The starting design was a 124-residue nanobody (VHH) modelled against a largely helical surface of a transglycosylase SLT domain-containing protein from Enterobacterales. All structures and binding effects described here were computed rather than measured.

Target sequence: MIDMPSVSACAPEIAADTLQKIIMVESGGNPFAVNVNKLSAGSQPKPKNVADAVAATQYWIAKGYSVDVGLMQVNSRNFKMLGITDTELSSVFEPCNNVKYGATILLSAWNMTSSKEHQNDRLMKSLSIYNTGNDVNGFKNGYVSKYVGRNISGSLAKTVVTPYNADSSVGFNADSFYGDDL

Starting design: DVQLVESGGGLVQPGGSLRLSCAASGRTSFLLVMGWFRQAPGKEREFIGAIVLILERAYYAVSEKGRFTISRDNSKNTLYLQMNSLRPEDTAVYYCAAAYSFEGYTRPEGYDYWGQGTLVTVSS

A model of the two together, with the target as the first chain:
Amino acid sequence: MIDMPSVSACAPEIAADTLQKIIMVESGGNPFAVNVNKLSAGSQPKPKNVADAVAATQYWIAKGYSVDVGLMQVNSRNFKMLGITDTELSSVFEPCNNVKYGATILLSAWNMTSSKEHQNDRLMKSLSIYNTGNDVNGFKNGYVSKYVGRNISGSLAKTVVTPYNADSSVGFNADSFYGDDL
Amino acid sequence: DVQLVESGGGLVQPGGSLRLSCAASGRTSFLLVMGWFRQAPGKEREFIGAIVLILERAYYAVSEKGRFTISRDNSKNTLYLQMNSLRPEDTAVYYCAAAYSFEGYTRPEGYDYWGQGTLVTVSS
């Protein structure tokens, strides 16, 4: 379906395995994914193509909902600052463009975390901010735990207490978070 | 920290063109936005436009539509402002700015770093 290496390469500022994991957590690799926040699961749109996804997004925004769109589930509250207008909405669903928007939001979240923290803690807080807007609620709602495995106490305890290898398959490496300029 | 140095200002006749440069150095990794502002004497800094670096997409103040172009040389950490069809009211000190957040990039308060400015005078 989606070529994950090609799509993650669209934002080389962030490590490819981090982007690929976010894509799988957020949309399962579905480029037409639309989630309407605070809408019941049974009422969620199930778009089958970009035109359906655009129509659903416009409909629910007009009803006063915030909407998460595309591979990285970019939230509609970011559209104004990102310059996303109604005429450009279909381009947000393009895999490469969506990843660039999501990477911009994630890097902004990363910049909100303290540079004095361990890189793993910064990553987990960044994901919480990405999901919820703050560095706490993504831990409470279970979002962050999707990135560290099923047994959060076991995996997280080892990560927090013992520095993990930079090439760890379960973690985010801050040295590779921003591409090759580090 | 980040240092921003503008260059390319000077005297130009009405209807002329000028290209400003902004060289960024220091801890430029993780920057999200670079922007251009200007300030005429006795006025507040006015937003001209900005580029969101990951998107490689420029955003402009409505008043500058069509005359000014923002671009970036990825290999040189240099931001450009191409100004065409210059008018005497474009006379101002032009500032480059950079930010770690894309929030509020249309306002000076949204920026973490500023250059010293370069003077552009449009006069016959």
């Amino acid at each position: 379906m989606i070529d994950m290496p090609s799509v993650s390469a669209c934002a080389p500022e962030i490590a490819a395995d981090t982007l690929q994991k976010i894509i799988m957590v957020e949309s399962g690799g579905n480029p037409f994914a639309v989630n309407v926040n605070k809408l019941s699961a049974g009422s969620q749109p199930k778009p089958k193509n970009v035109a359906d996804a655009v129509a659903a997004t416009q409909y629910w925004i007009a009803k006063g909902y915030s909407v998460d769109v595309g591979l990285m589930q970019v939230n509609s509250r970011n559209f104004k600052m990102l310059g996303i207008t109604d005429t450009e909405l279909s381009s947000v669903f393009e895999p490469c463009n969506n990843v660039k928007y999501g990477a911009t939001i994630l890097l902004s979240a990363w910049n909100m975390t303290s540079s004095k923290e361990h890189q793993n803690d910064r990553l987990m807080k960044s994901l919480s901010i990405y999901n919820t807007g703050n560095d706490v609620n993504g831990f409470k709602n279970g979002y962050v735990s999707k990135y560290v495995g099923r047994n959060i106490s076991g995996s997280l305890a080892k990560t927090v207490v013992t520095p993990y290898n930079a090439d760890s398959s379960v973690g985010f490496n801050a040295d590779s978070f921003y591409g090759d300029d580090l | 920290d980040v240092q921003l140095v503008e260059s390319g200002g000077g005297l130009v006749q009405p209807g002329g063109s000028l290209r400003l440069s902004c060289a960024a150095s220091g801890r430029t990794s993780f920057l999200l936005v670079m922007g251009w502002f200007r300030q005429a004497p006795g006025k507040e800094r006015e937003f001209i436009g900005a580029i969101v670096l990951i998107l490689e997409r420029a955003y402009y103040a409505v008043s500058e539509k069509g005359r000014f172009t923002i671009s970036r040389d990825n290999s040189k950490n240099t931001l450009y402002l191409q100004m065409n069809s210059l008018r005497p009211e474009d006379t101002a000190v032009y500032y480059c700015a950079a930010a770690y957040s894309f929030e509020g990039y249309t306002r000076p308060e949204g920026y973490d770093y500023w250059g010293q400015g370069t003077l552009v005078t449009v006069s016959s």

Residues are numbered sequentially along each chain, not by an antibody scheme. All three binding loops (CDRs) met the target. In CDR1, F30 and L32 lay along target L107, S108 and N111. In CDR2, I54 and L55 covered a patch around target K100, while R57 and Y59 reached the region around target G83. In CDR3, Y100 met target N111, Y105 met target M81, and F102 rested against target M81, L82, T104, I105 and S108. Each trial mutated the best design so far, called the baseline, and was compared with it.

## Trial 1: F30H and F102Q

Two binder phenylalanines were replaced: F30, which lay against target L107 and hydrogen-bonded through its backbone to N111, and F102, which covered the target patch around L82 and I105. The predicted result was a far worse binder. It could not be placed reliably on the target. Putting polar glutamine against a largely nonpolar patch was a plausible cause, but the two mutations were not separated.

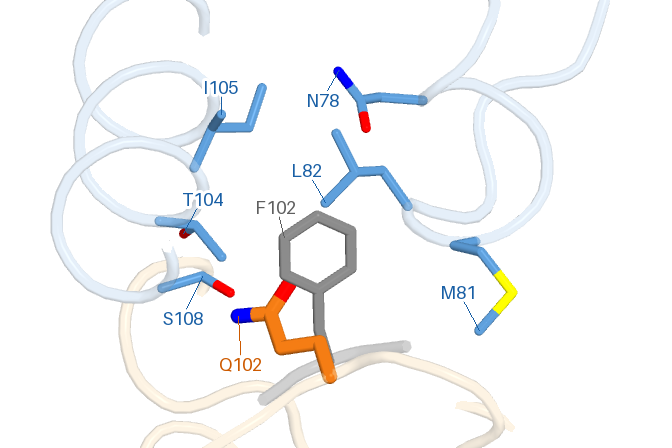
F102Q overlaid on the baseline pose near target M81, L82 and I105, with the old side chain gray, the new one orange and target residues blue. Throughout, dashed lines are the polar contacts of just the one model drawn; some don't hold up in repeat predictions, and the text doesn't count them.

## Trial 2: L55G and Y100E

Binder L55 rested against target K100 and Y101, while binder Y100 contacted target N111 through packing and a backbone hydrogen bond. The computed comparison favored the baseline by a wide margin, and the variant had no dependable pose. Glycine removed a nonpolar side chain and glutamate put a charge in place of a ring, so either or both could have been responsible.

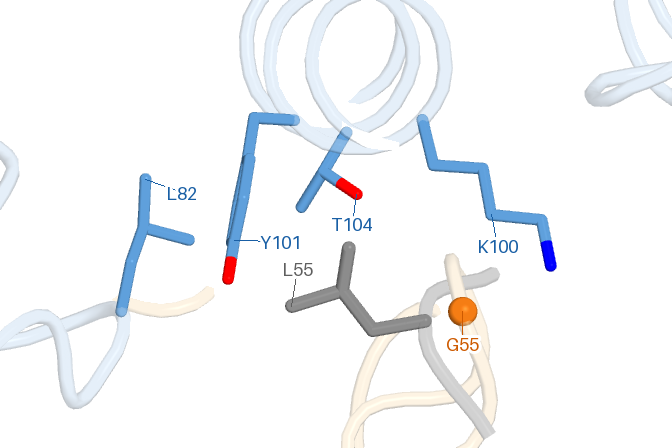
L55G overlaid on the baseline pose near target K100 and Y101.

## Trial 3: F30N and Y59F

Binder F30 contacted target L107 and N111, and binder Y59 lay against target L82 and G83, hydrogen-bonding to the L82 backbone. Together, the mutations left the nanobody a stronger predicted binder. N30 kept the contacts of F30, while F59 kept its packing but lost the hydrogen bond. Neither the ring at 30 nor the hydroxyl at 59 appeared essential, although the contacts did not explain the gain. Both mutations were carried forward.

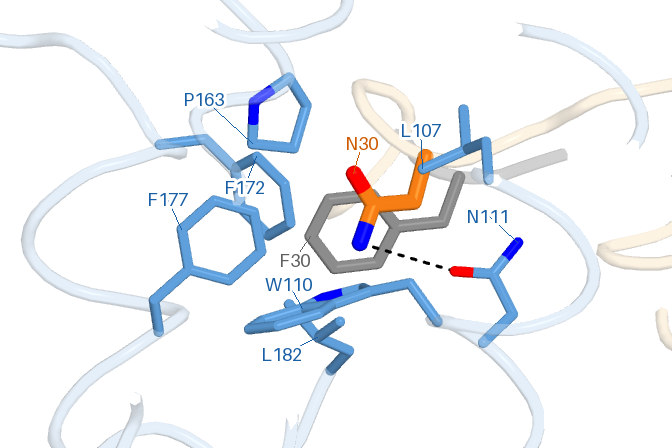
F30N beside target L107, W110 and N111.

## Trial 4: R57T

Binder R57 formed a salt bridge with target E88 and a hydrogen bond to the backbone of target G83. With threonine in its place, predicted binding became much worse, and no reliable pose emerged. Threonine is short and uncharged, so it probably could replace neither interaction.

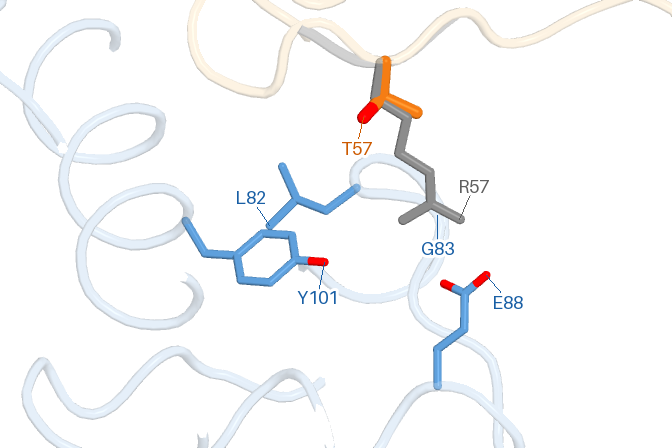
R57T overlaid on the baseline pose near target G83 and E88.

## Trial 5: R57Y

The same arginine, linked to target G83 and E88, was changed to tyrosine. This gave a far worse binder in the prediction, with its placement uncertain. Tyrosine offers more reach than threonine and can donate a hydrogen bond, which suggested that the missing property was positive charge.

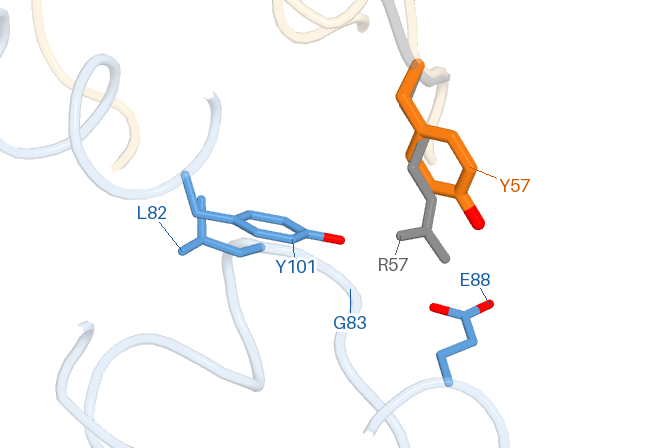
R57Y overlaid on the baseline pose near target G83 and E88.

## Trial 6: R57K

Lysine next replaced binder R57 opposite target G83 and E88. Against the baseline, the predicted advantage went to the variant. K57 retained the salt bridge and the G83 hydrogen bond, packed against G83, and added hydrogen bonds to target Y101 and the L82 backbone. Its compact ammonium group may have fitted among these partners better than arginine's broad, flat guanidinium while supplying the same charge. K57 joined the baseline.

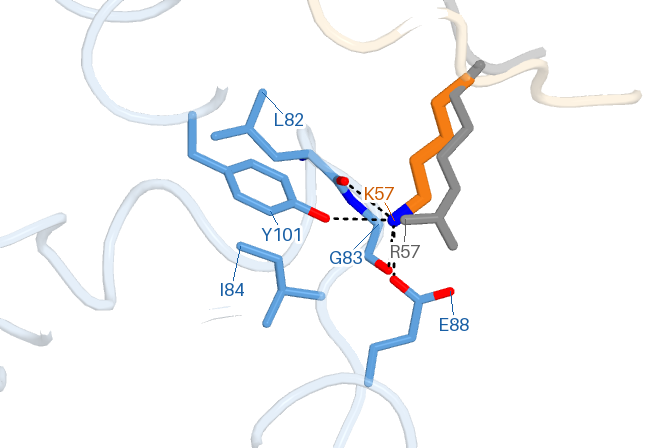
R57K among target L82, G83, E88 and Y101.

## Trial 7: I54L and S101G

In the baseline, binder I54 packed against target E13, K100 and A103, whereas binder S101 only grazed target S108. The pair of mutations left a weaker predicted binder. The pose shifted, L54 exchanged K100 for target L107, and binder L32 lost a contact with target T104. G101 remained marginal to the interface. Altered branching at 54 or a more flexible CDR3 could each have disturbed the fit.

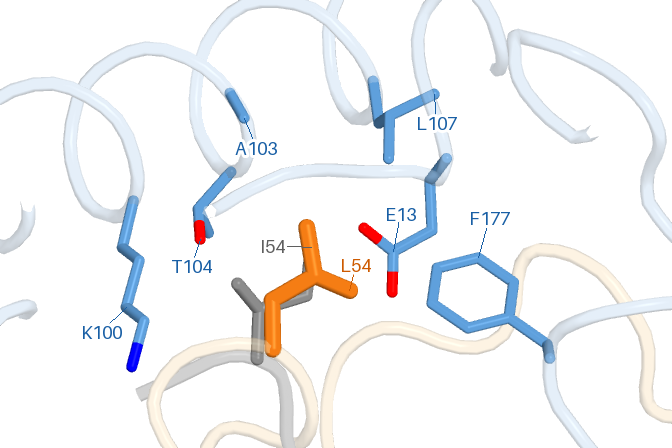
I54L near target E13, K100, A103 and L107.

## Trial 8: K57S

Binder K57 bridged to target E88 and hydrogen-bonded to L82, G83 and Y101. When it became serine, modelled binding fell sharply, and the nanobody had no well-defined position. As with threonine, a short neutral side chain was probably unable to sustain this polar network.

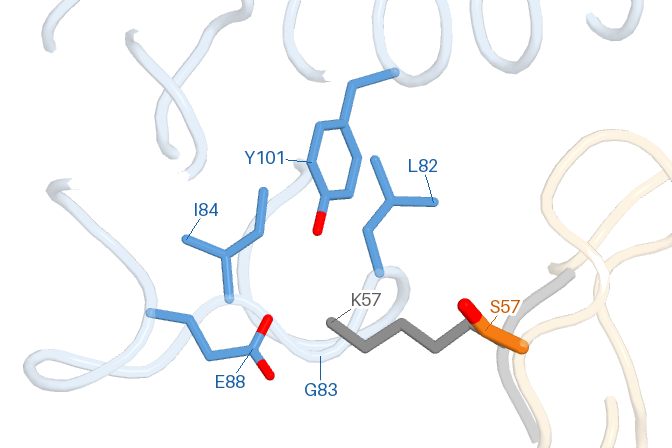
K57S overlaid on the baseline pose near target G83, E88 and Y101.

## Trial 9: L55M

Binder L55, which sat against target K100 and Y101, was changed to methionine. The computed outcome was a much worse binder. M55 touched the same residues, but the pose moved. The contacts alone did not account for so large a loss; branched leucine may have seated the loop better than the more flexible methionine.

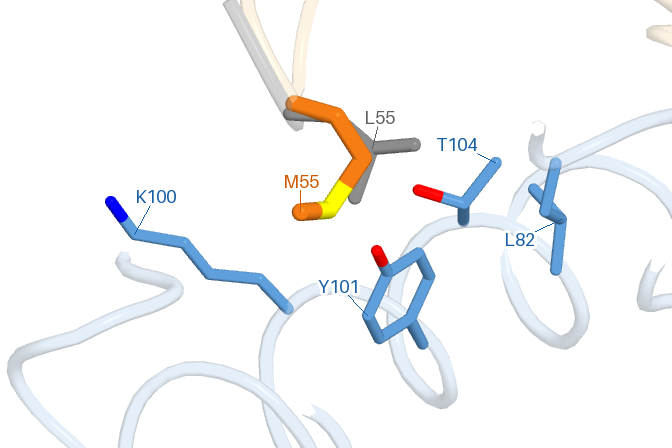
L55M beside target K100 and Y101.

## Trial 10: S29Y and K57M

Binder S29 made only glancing contact with target L182, while binder K57 held the salt bridge to target E88 and the nearby hydrogen bonds. The baseline had a large advantage in predicted binding, and the variant could not be positioned with confidence. Methionine approaches lysine in length but lacks its charge, which fitted the earlier results at 57, though a contribution from S29Y could not be excluded.

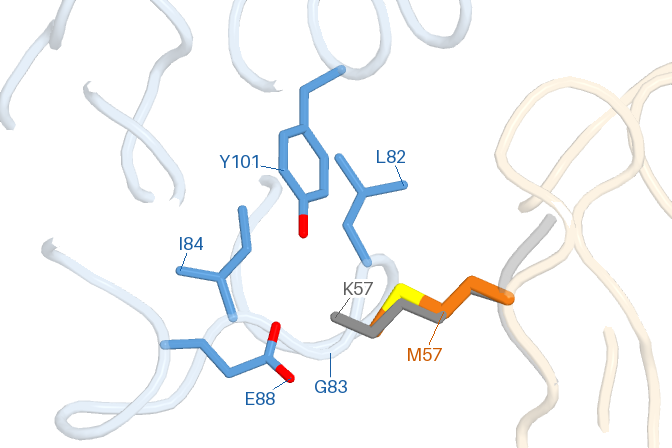
K57M overlaid on the baseline pose near target G83, E88 and Y101.

## Trial 11: T28M

Binder T28, in CDR1, had no persistent contact with the target. Mutation to methionine left an about equally good predicted binder. M28 found no steady partner either, which probably explained the lack of effect. The baseline kept T28.

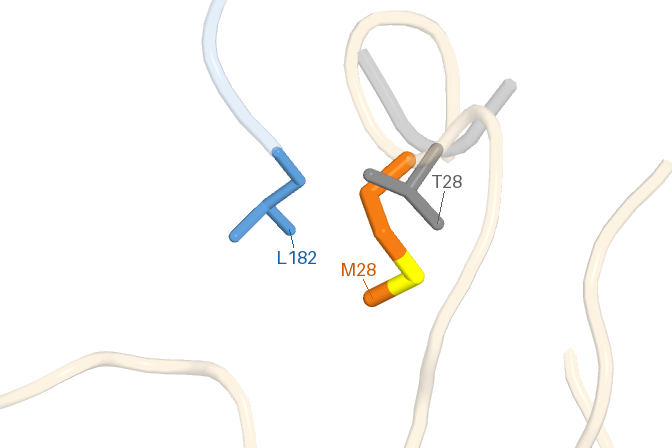
T28M shown with target L182.

## Trial 12: K57N

Asparagine replaced binder K57 among target L82, G83, E88 and Y101. Predicted binding became far worse, with no trustworthy pose. An amide can donate hydrogen bonds, but asparagine is shorter than lysine and neutral. Polarity alone thus seemed insufficient without a charge able to reach E88.

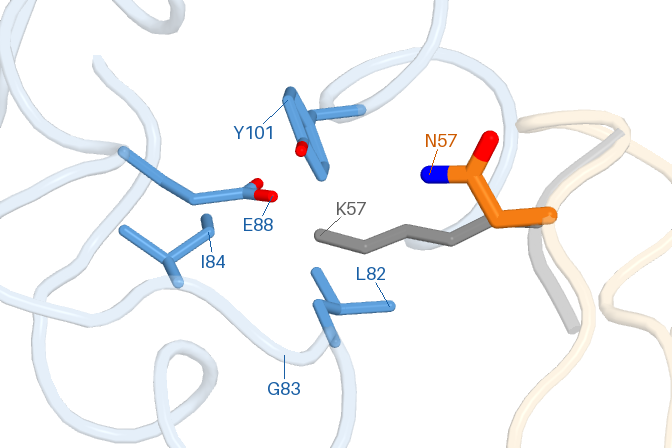
K57N overlaid on the baseline pose near target G83, E88 and Y101.

## Trial 13: Y100D

Binder Y100 lay against target N111 and hydrogen-bonded to it through the binder backbone. Aspartate here produced a far worse predicted binder, whose placement was unresolved. The backbone bond was in principle still available, so the loss probably reflected removal of the ring, introduction of a negative charge, or both. The glutamate in trial 2 was consistent with this reading.

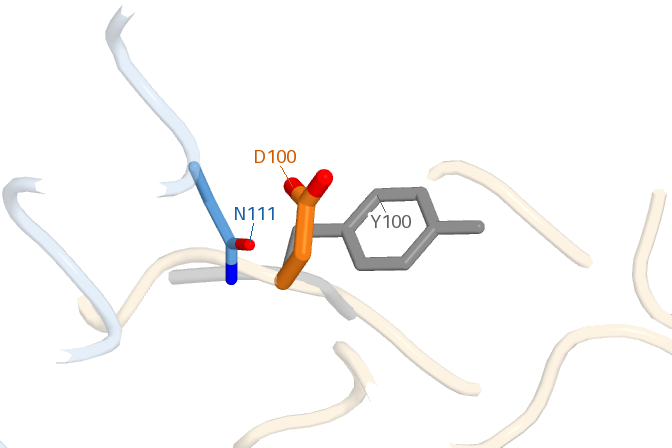
Y100D overlaid on the baseline pose beside target N111.

## Trial 14: S29M

Binder S29, which brushed target L182, was changed to methionine. Variant and baseline roughly tied in computed binding. The pose shifted and M29 made no lasting target contact, suggesting that the light touch on L182 contributed little. The mutation was not retained.

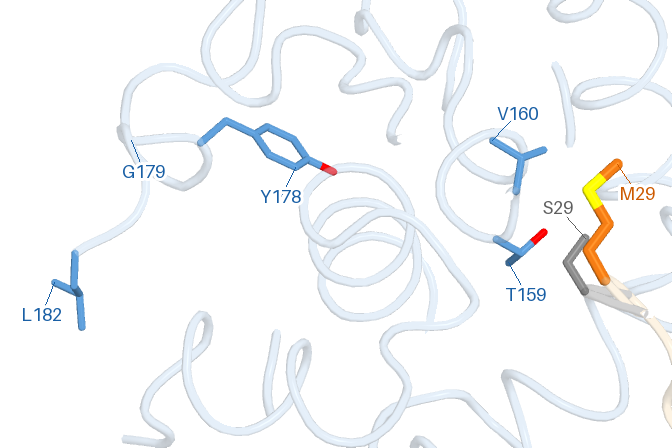
S29M shown with target Y178, G179 and L182.

## Trial 15: Y100W

Tryptophan replaced binder Y100 against target N111. This left predicted binding about as strong as before. Despite a change in pose, W100 preserved both the packing and the backbone hydrogen bond. Taken with Y100D, the result suggested that an aromatic surface suited this position and that the tyrosine hydroxyl was dispensable. The baseline kept Y100.

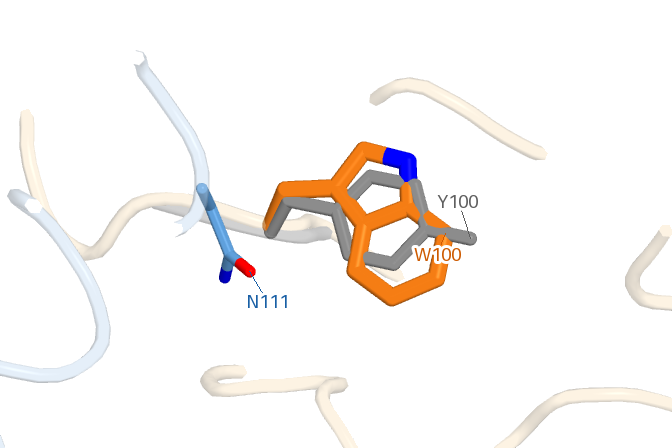
Y100W beside target N111.

## Trial 16: L32I

In the baseline, binder L32 contacted target T104, L107 and S108 along a helix. With isoleucine, modelled binding improved. I32 lay against L107 and S108 but no longer T104, so added contacts at this position did not explain the gain. Branching closer to the backbone may have suited the helix surface or the shape of CDR1. I32 was carried forward.

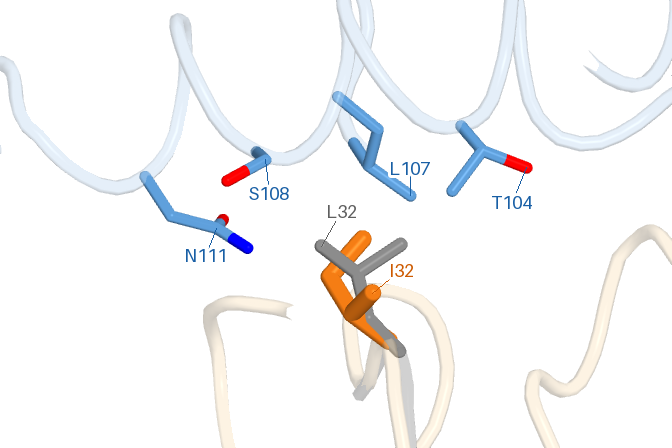
L32I against target T104, L107 and S108.

## Trial 17: I32Y

Binder I32, resting on target L107 and S108, was changed to tyrosine. The prediction strongly favored the baseline and gave no reliable placement for the variant. A space that accommodated leucine or isoleucine was probably too tight for a ring ending in a polar hydroxyl.

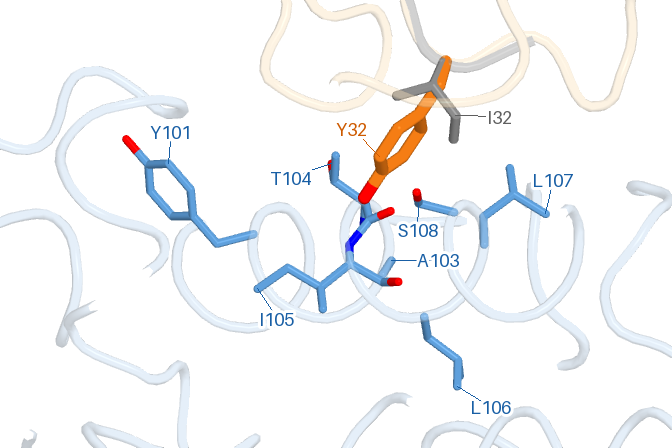
I32Y overlaid on the baseline pose near target T104, L107 and S108.

## Trial 18: G26Y

Binder G26, in CDR1, made no consistent target contact before its replacement by tyrosine. In predicted binding, the variant was about level with the baseline. The pose moved, but Y26 gained no stable contact, so the added ring apparently stayed outside the interface. G26 was kept.

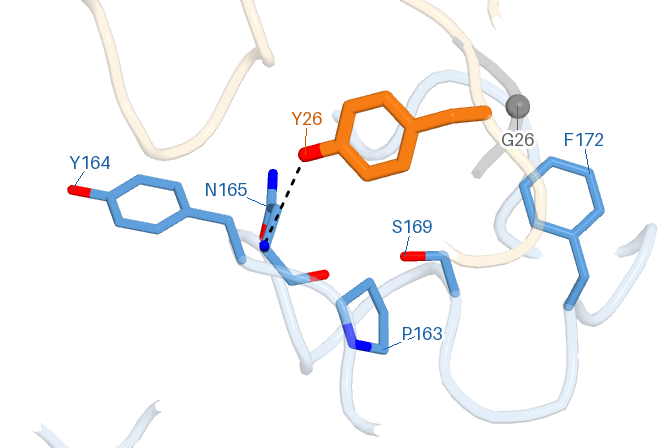
G26Y near target P163, Y164 and F172, with the baseline binder overlaid on the variant's pose.

## Final design

The best design overall carried F30N, L32I, R57K and Y59F, and its predicted binding was far better than that of the starting design.

Final sequence: DVQLVESGGGLVQPGGSLRLSCAASGRTSNLIVMGWFRQAPGKEREFIGAIVLILEKAFYAVSEKGRFTISRDNSKNTLYLQMNSLRPEDTAVYYCAAAYSFEGYTRPEGYDYWGQGTLVTVSS

Its interface was modelled with confidence. Binder N30 packed against target L107 and N111 and made a side-chain hydrogen bond to N111 alongside its backbone bond. Binder F102 contacted target N78 as well as its original patch. Binder R27 rested on target L182, and K76 in the nanobody framework formed a salt bridge with target E13.

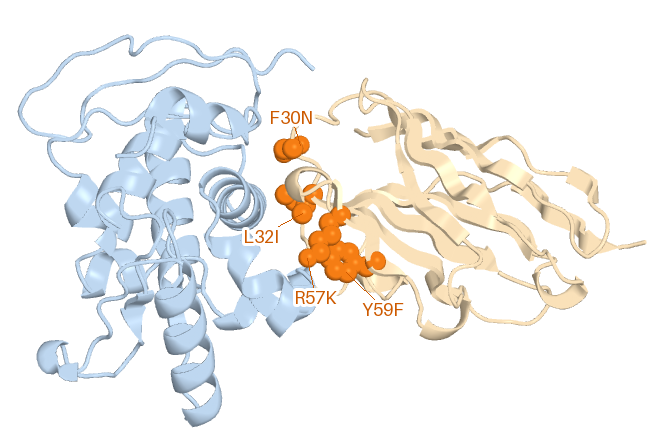
The final complex, with the target pale blue, the binder pale orange and side chains that differ from the starting design as orange spheres.

## What the target favors in a binder

The predictions most clearly favored a long, positively charged side chain at binder position 57, where it could reach target E88 and the backbone near G83. Lysine ranked above arginine, and every variant with a neutral residue there fared far worse.

Along the target helix from K100 to N111, the predictions favored branched aliphatic residues and were sensitive to their shape. Isoleucine was preferred at binder position 32 and leucine at 55. Isoleucine at 54 was less firmly supported, having been changed only in a pair. Binder position 100 accepted either tyrosine or tryptophan against target N111. Binder F102 spanned the largely nonpolar patch around target M81, L82 and I105, but it was never mutated alone, and binder Y105 on target M81 was untested. Binder N30 and F59 were favored as a combination.

The predictions argued against removing the charge at 57, placing a bulky ring at 32, using methionine at 55 or introducing an acidic residue at 100. Larger side chains tried singly at the peripheral binder positions 26, 28 and 29 brought no expected gain in binding.